# Mutating an antibody Fv against Hcp

The target is the bacterial type VI secretion system tube protein Hcp.

Target sequence: MAVDMFLQIEGIAGDSTDSKHAKWIEILSYTHSIVQSSGGAASAQGTHAGGRADFSDFSLVKRLDSSSPTLIKFVCDAKPIPTITFELCRAMGEKTCFMKYILVDSIISSYRPSGHSQGEDMVPLEELSFRFGDIKFEYTPTDPRSGGKSGPAIKSGWSTIENKPL

Starting Fv, with heavy chain (HC) and light chain (LC) each numbered sequentially: VH: EVQLVQSGAEVKKPGESLKISCKGSGYTDTFFTIAWVRQMPGKGLEWMGMIYTHSSVTRYSPSFQGQVTISADKSITTAYLQWSSLKASDTAMYYCARRGDGRIFTFDYWGQGTLVTVSS VL: DIVMTQTPLSSPVTLGQPASISCRSSQSLDNDFIQYFISWLQQRPGQPPRLLIYKISNRYSGVPDRFSGSGAGTDFTLKISRVEAEDVGVYYCMQRNVDSLTFGGGTKVEIK

Computed backbone of the complex, before any changes:
């Protein structure tokens, strides 16, 4: 089942014509990691000493679009962004959005446009990364055959500023 | 330092058009959000809509969708609220508010209000 | 749509005594970030609203320390530790998200 990816940055319009994501930014790929930096050896009770969760910046690849000039300004100004929403949706069937990331109190940490003068008609690609204060995850189970919901949403979140659960 | 100055009070008849303004000063960036809020006589606050001036993206409360038009002119740092045809029920105080600087993420500066009176 | 319900509707208070204003959201949250954007406004008689508290508990610049905010989940509170004459007015809770802004119905604080 193919997956469509959409990004909403509060106050910034992209070129999406998707009926549920009009003027969102279309995304081609993403990457993110969460690493627990262990503070030490297991205690006498058999657990590792607590460390700090290290969150990578949230990185995405997109085409050049109507959002790109504003993204450049936001990077340059280190503008705080209240809410960024990133959704992964089934491309066919019921088109359920099965994964949702919400980034709160973020800045654009990098913007890397690239282009190629040789190639046929490809719009240039751009890499965009966010450093966020809080992150929330929402997963909605789907039936692989139909792409429809098969259960209730499962949610989790973390504050990187306060180093605690949401 | 940041100020929002609204246009003066208006007395209108039903069916007339009206455009009121909210002019900002004392801030240097071009990235701001202006919200419009209605307060009917003796009543609470009602959000009407808002505009992100750098992208011209607008959002409307469902109660006001299609009833008013919100716009902005970035060159003079001014936002507008428009009616094409006023009703007596549009008699109210109208406030504009600007979204806060930095990480406040809410509306921290408010205009003085524009009283609109619509009567036959 | 999220509805913000304020109690009490009116809060007559003796000068120097505390006041407490409650705000409850209609939804216990599929989106925990709604509470992150809870704020409180003060509207003195004949004046526009002004921001007191943002992000549940942070005092806005120039707001006296007798004002404090707290809350979690669906329940949020504004407290005035010692009410002064200048605190007379209507207080609103306000929440925002990407698509909307919602006010509580207001609480009138007055001196008895």
């Amino acid at each position: 089942m193919a997956v469509d990816m959409f990004l909403q940055i509060e106050g910034i319009a992209g070129d999406s014509t998707d009926s549920k994501h009009a003027k969102w930014i279309e995304i081609l790929s993403y990457t993110h990691s969460i690493v627990q930096s262990s503070g030490g050896a297991a205690s006498a009770q058999g657990t590792h000493a607590g460390g700090r969760a290290d969150f990578s910046d949230f990185s995405l690849v997109k085409r050049l679009d109507s959002s790109s000039p504003t993204l450049i300004k936001f990077v340059c100004d280190a503008k705080p962004i209240p809410t960024i929403t990133f959704e992964l949706c089934r491309a066919m069937g019921e088109k359920t959005c099965f994964m949702k990331y919400i980034l709160v109190d973020s800045i654009i940490s990098s913007y890397r446009p690239s282009g190629h003068s040789q190639g046929e008609d490809m719009v240039p690609l751009e890499e965009l990364s966010f450093r966020f204060g809080d992150i929330k995850f929402e997963y909605t189970p789907t039936d692989p055959r139909s792409g429809g919901k098969s259960g209730p949403a499962i949610k989790s979140g973390w504050s990187t500023i306060e180093n605690k659960p949401l | 330092e940041v100020q929002l100055v609204q246009s003066g009070a208006e007395v209108k008849k039903p069916g007339e058009s009206l455009k009121i303004s909210c002019k900002g000063s004392g801030y240097t960036d071009t990235f701001f959000t202006i919200a419009w809020v209605r307060q009917m006589p003796g009543k609470g606050l009602e959000w009407m809509g808002m505009i992100y001036t750098h992208s011209s993206v607008t959002r409307y409360s469902p109660s006001f969708q299609g009833q008013v038009t919100i716009s902005a002119d970035k060159s003079i740092t001014t936002a507008y609220l428009q009616w094409s045809s006023l009703k007596a029920s549009d008699t109210a105080m109208y406030y504009c508010a600007r979204r806060g600087d930095g990480r406040i993420f809410t509306f921290d500066y408010w205009g003085q209000g524009t009283l609109v009176t619509v009567s036959s | 749509d999220i509805v913000m319900t304020q109690t009490p509707l009116s809060s007559p208070v003796t000068l120097g005594q505390p006041a407490s204003i409650s705000c409850r959201s209609s939804q216990s949250l599929d989106n925990d970030f709604i509470q992150y954007f809870i704020s409180w406004l003060q509207q003195r008689p004949g004046q526009p609203p002004r921001l007191l508290i943002y992000k549940i508990s942070n005092r806005y610049s120039g707001v006296p320390d007798r004002f404090s905010g707290s809350g979690a989940g669906t329940d949020f509170t504004l407290k005035i530790s010692r009410v002064e004459a200048e605190d007379v007015g209507v207080y609103y809770c306000m929440q925002r998200n990407v698509d909307s802004l919602t006010f509580g119905g207001g609480t009138k604080v007055e001196i008895k």

All structures and binding changes here come from computational evaluation of predicted interfaces, not from measurement.

## 1. LC D30Q

The mutation LC D30Q is predicted to diminish binding sharply, so the starting design remains the incumbent, the best so far. In CDR-L1, D30 forms a salt bridge with Hcp K155 and a backbone hydrogen bond to Hcp K136. The mutant cannot be placed reliably on the target. Glutamine is longer and neutral, which suggests that a short acid suits these lysines.

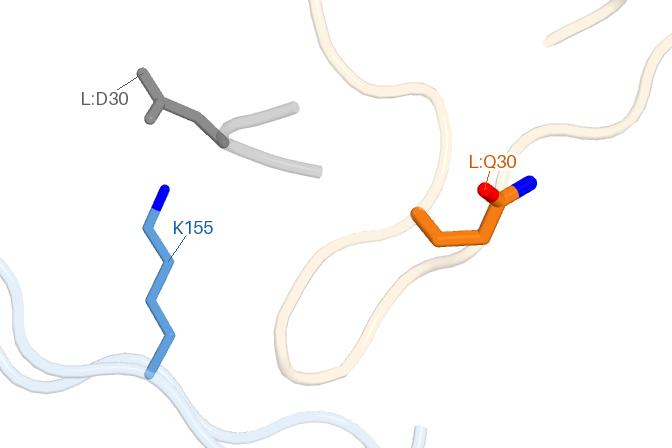
LC D30Q overlaid on the incumbent's pose near Hcp K155, with the old side chain gray, the new one orange and the target blue. Each close-up shows one of several predicted models, with close polar atoms joined by dashes; the description keeps to bonds found in a majority of the models.

## 2. HC F31D

With HC F31D, predicted affinity increases. The CDR-H1 phenylalanine has no consistent partner, while the aspartate just grazes Hcp K79. So faint a contact explains little, though an acid plausibly fits near lysine better than an idle hydrophobic ring does. This mutant becomes the incumbent.

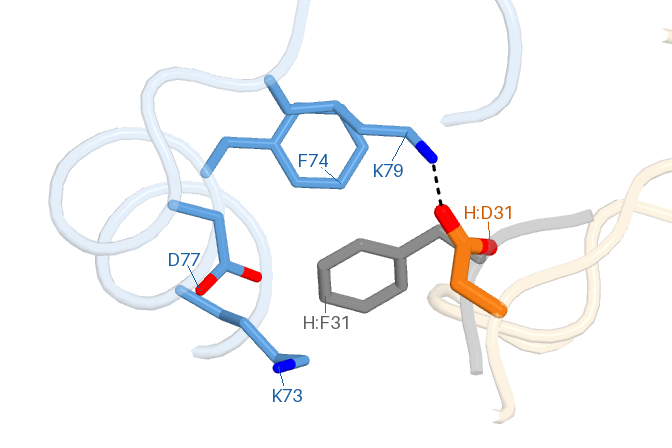
HC F31D with Hcp K73, F74, D77 and K79.

## 3. HC S55D

HC S55D is predicted to destabilize the complex and is dropped. The CDR-H2 serine hydrogen-bonds to the backbone of Hcp G11, whereas aspartate bonds to that of A13. HC H54 also loses contact with Hcp F74, and HC V57 with Hcp G11. The small hydroxyl probably helps seat the whole loop.

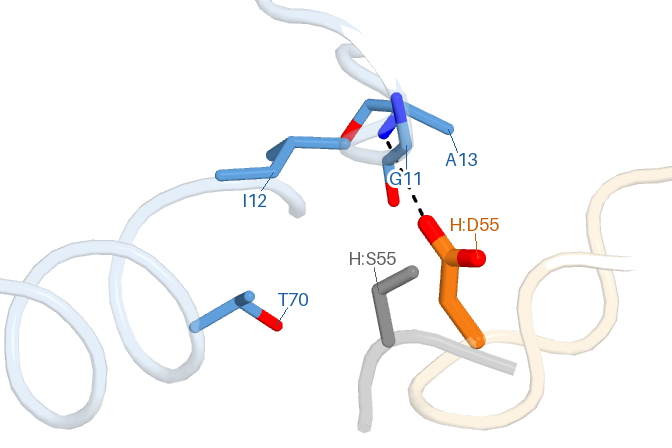
HC S55D beside Hcp G11, I12, A13 and T70.

## 4. HC F105R

Predicted affinity decreases steeply with HC F105R. In CDR-H3, F105 rests against Hcp P80, I81, P82 and D105, but the arginine mutant yields no trustworthy binding mode. A flexible, charged side chain is likely a poor substitute for a ring on this largely nonpolar patch. The incumbent stands.

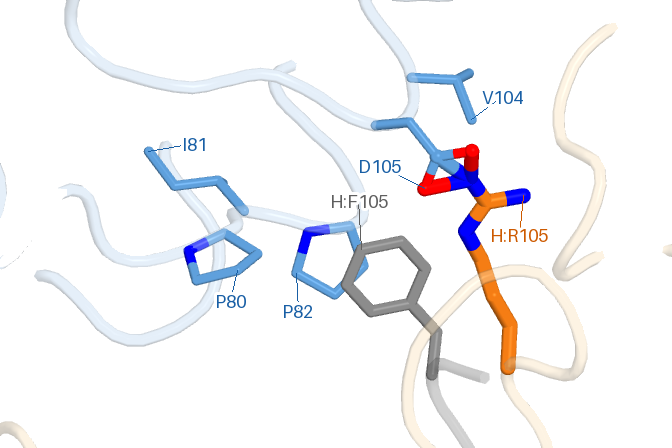
HC F105R with Hcp P80, I81, P82, V104 and D105.

## 5. HC Y52L

HC Y52L is predicted to diminish binding greatly and is not kept. This CDR-H2 tyrosine lies against Hcp E10 and G11 and hydrogen-bonds to E10. With leucine, the Fv's placement becomes uncertain. Leucine lacks both the flat ring and the hydroxyl, and either loss could be responsible.

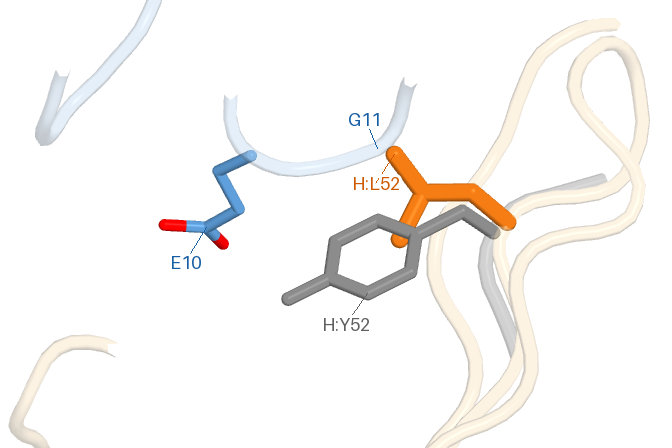
HC Y52L next to Hcp E10 and G11.

## 6. HC F105P

The mutation HC F105P is predicted to destabilize the complex severely, leaving the incumbent in place. No dependable arrangement replaces the ring's contacts with Hcp P80, I81, P82 and D105. Proline is nonpolar, but it probably covers too little of the patch and may also distort CDR-H3.

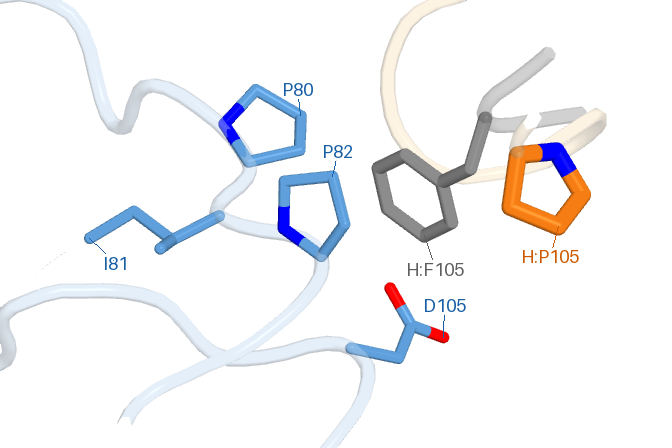
HC F105P with Hcp P80, I81, P82 and D105.

## 7. HC R99M

HC R99M is predicted to boost binding. This CDR-H3 arginine forms a salt bridge with Hcp E10 in the starting design, but in the incumbent it only leans on Hcp P82. Methionine merely brushes E10, so the contacts do not account for the gain. Perhaps a neutral side chain is easier to bury than an unpaired charge. The incumbent now carries HC F31D/R99M.

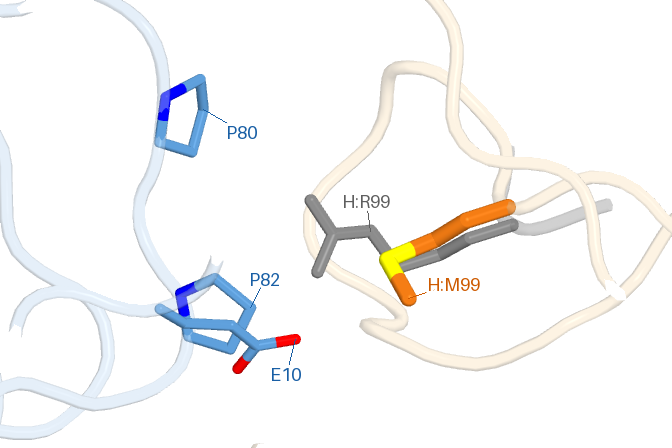
HC R99M near Hcp E10, P80 and P82.

## 8. LC N31E

LC N31E leaves predicted affinity essentially unchanged. The CDR-L1 asparagine scarcely reaches Hcp K136, whereas glutamate makes a backbone hydrogen bond to it and a salt bridge with Hcp K155. HC H54 also gains contact with Hcp T70. The cost of drawing charges out of water may offset these additions. The incumbent keeps its asparagine.

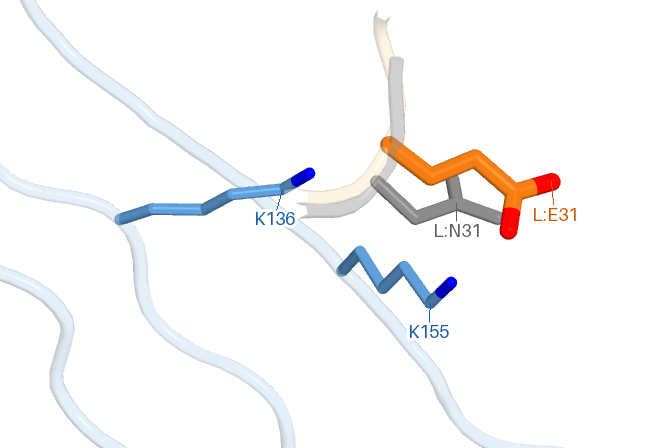
LC N31E with Hcp K136 and K155.

## 9. LC R96E

For LC R96E, predicted affinity decreases sharply, and the mutant is set aside. In CDR-L3, R96 forms a salt bridge with Hcp E10. The mutant has no reliable docked structure, but in the old geometry the charge reversal would put two acids together, presumably turning attraction into repulsion.

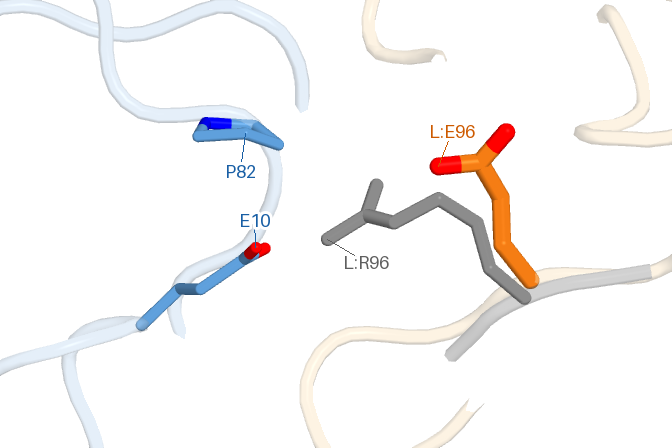
LC R96E overlaid on the incumbent's pose, with Hcp E10 and P82.

## 10. HC F105I

HC F105I is predicted to diminish binding by a wide margin and is rejected. Of the patch covered by phenylalanine, isoleucine only skims Hcp P82. The Fv shifts: HC H54 loses its hydrogen bond to Hcp G11 and meets Hcp K79, while LC Y36 loses its packing against Hcp D134. Together with the arginine and proline mutants, this suggests that the site needs a broad aromatic face as well as hydrophobicity.

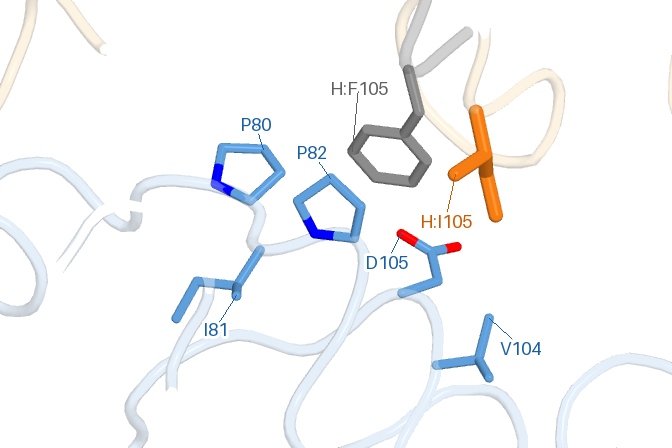
HC F105I with Hcp P80, I81, P82, V104 and D105.

## 11. LC R96Y

The mutation LC R96Y is predicted to destabilize the complex greatly, so arginine stays. Tyrosine cannot reproduce the salt bridge with Hcp E10, and the mutant's binding mode is unresolved. Since a neutral residue and an acidic one both fare poorly, losing the positive partner for E10 is a likelier shared cause than repulsion.

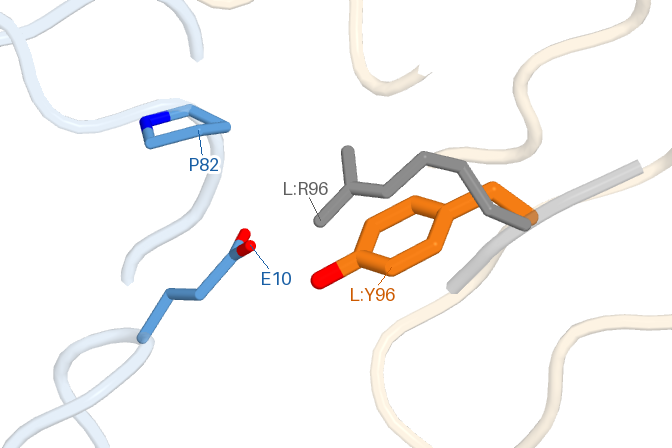
LC R96Y overlaid on the incumbent's pose, with Hcp E10 and P82.

## 12. LC F37V

With LC F37V, predicted affinity decreases. The CDR-L1 phenylalanine sits against Hcp P82, while valine makes no lasting target contact. It seems too short to help HC F105 enclose that proline. The incumbent is retained.

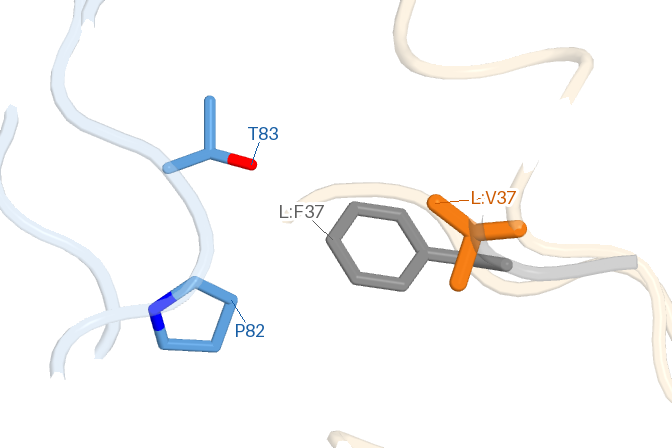
LC F37V beside Hcp P82 and T83.

## 13. LC Y36A

LC Y36A is predicted to stabilize the complex. The CDR-L1 tyrosine contacts Hcp V104 and D134 and hydrogen-bonds to the latter. Alanine has no steady partner, but its neighbors rearrange. LC D30 gains a backbone hydrogen bond to Hcp K155, and LC F33 trades Hcp V104 for K100 and F137. Packing is also lost between HC D31 and Hcp K73, and between LC V98 and Hcp T83.

Removing the bulky ring may let CDR-L1 settle more favorably, outweighing these losses. The mutation joins HC F31D/R99M in the incumbent.

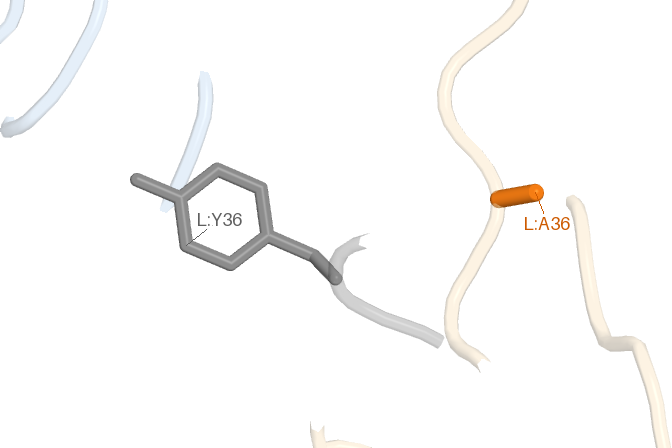
LC Y36A, with the previous binder overlaid on the new pose and no target residue close enough to draw.

## 14. LC N31E

On the new incumbent, LC N31E is again predicted to leave binding about level. Asparagine now makes a backbone hydrogen bond to Hcp K155, and glutamate simply preserves it. A main-chain interaction would be expected to depend little on the side chain. The mutation is not adopted.

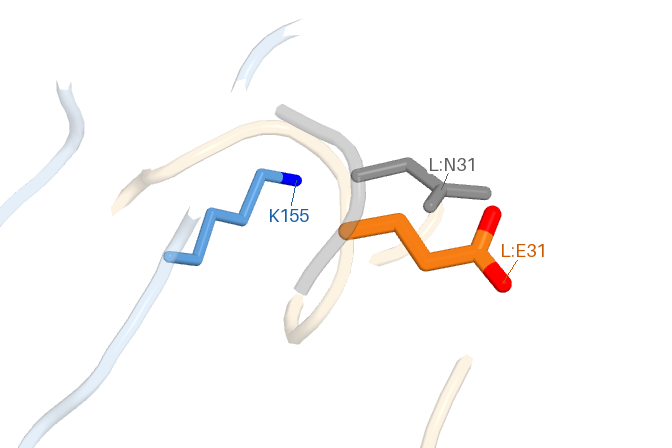
LC N31E next to Hcp K155.

## 15. LC F33R

Predicted affinity holds roughly steady with LC F33R. In CDR-L1, F33 touches Hcp K100, I102, K136, F137, E138 and K155, whereas arginine only grazes K100. Elsewhere, HC D31 regains its packing against Hcp K73. The contacts do not readily explain the tie, and the ring may contribute less than its footprint implies. The incumbent stands.

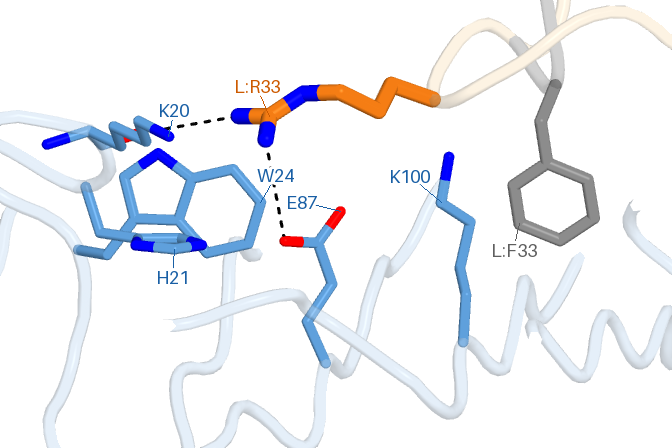
LC F33R, with the previous binder overlaid on the new pose, near Hcp K20, H21, W24, E87 and K100.

## 16. LC F33Q

LC F33Q is predicted to neither boost nor diminish binding appreciably, and is not kept. Glutamine replaces the ring's packing with a backbone hydrogen bond to Hcp K100. HC D29 gains a salt bridge with Hcp K73, while LC D30 loses its backbone bond to Hcp K155. As with arginine, the position appears to tolerate a long polar side chain, perhaps through adjustments elsewhere.

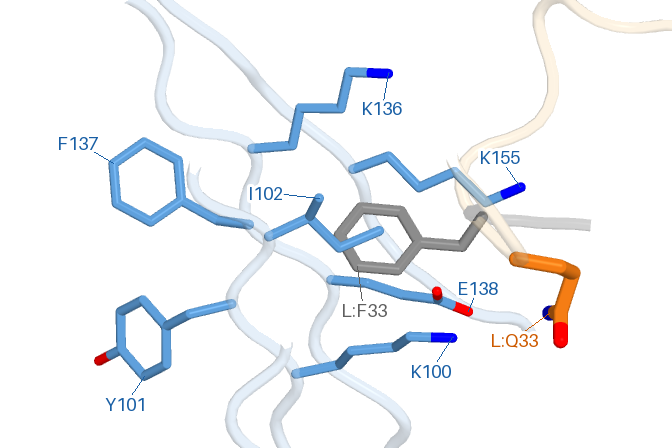
LC F33Q with Hcp K100, Y101, I102, K136, F137, E138 and K155.

## The final design and what Hcp favors

The best design combines HC F31D/R99M with LC Y36A. Its interface is confidently modelled, and its predicted affinity is far higher than that of the start.

Final sequence: VH: EVQLVQSGAEVKKPGESLKISCKGSGYTDTDFTIAWVRQMPGKGLEWMGMIYTHSSVTRYSPSFQGQVTISADKSITTAYLQWSSLKASDTAMYYCARMGDGRIFTFDYWGQGTLVTVSS VL: DIVMTQTPLSSPVTLGQPASISCRSSQSLDNDFIQAFISWLQQRPGQPPRLLIYKISNRYSGVPDRFSGSGAGTDFTLKISRVEAEDVGVYYCMQRNVDSLTFGGGTKVEIK

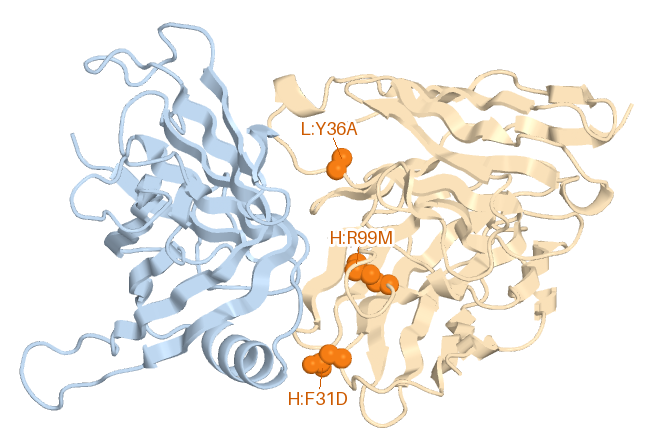
The final complex, with Hcp pale blue, the Fv pale orange, and HC F31D/R99M and LC Y36A as orange spheres.

The predictions favor aromatic cover for the Hcp loop from P80 to P82, supplied by HC F105 and supported by LC F37. Around Hcp E10 and G11, they favor a positive charge at LC 96, tyrosine at HC 52 and serine over aspartate at HC 55. Short acids suit the target's lysines: LC D30 lies by Hcp K155, and HC D31 ends in a salt bridge with Hcp K73, despite the nearby Hcp D77. Salt bridges from HC D29 to Hcp K79 and from HC R103 to Hcp D105 also appear, though no mutant tests them.

Elsewhere, the predictions prefer neutral methionine to arginine at HC 99 and small alanine to tyrosine at LC 36, while LC 31 and LC 33 tolerate the substitutions tried. They argue against replacing the rings at HC 52, HC 105 and LC 37, removing the charges at LC 30 and LC 96, or assuming that an added contact means higher predicted affinity.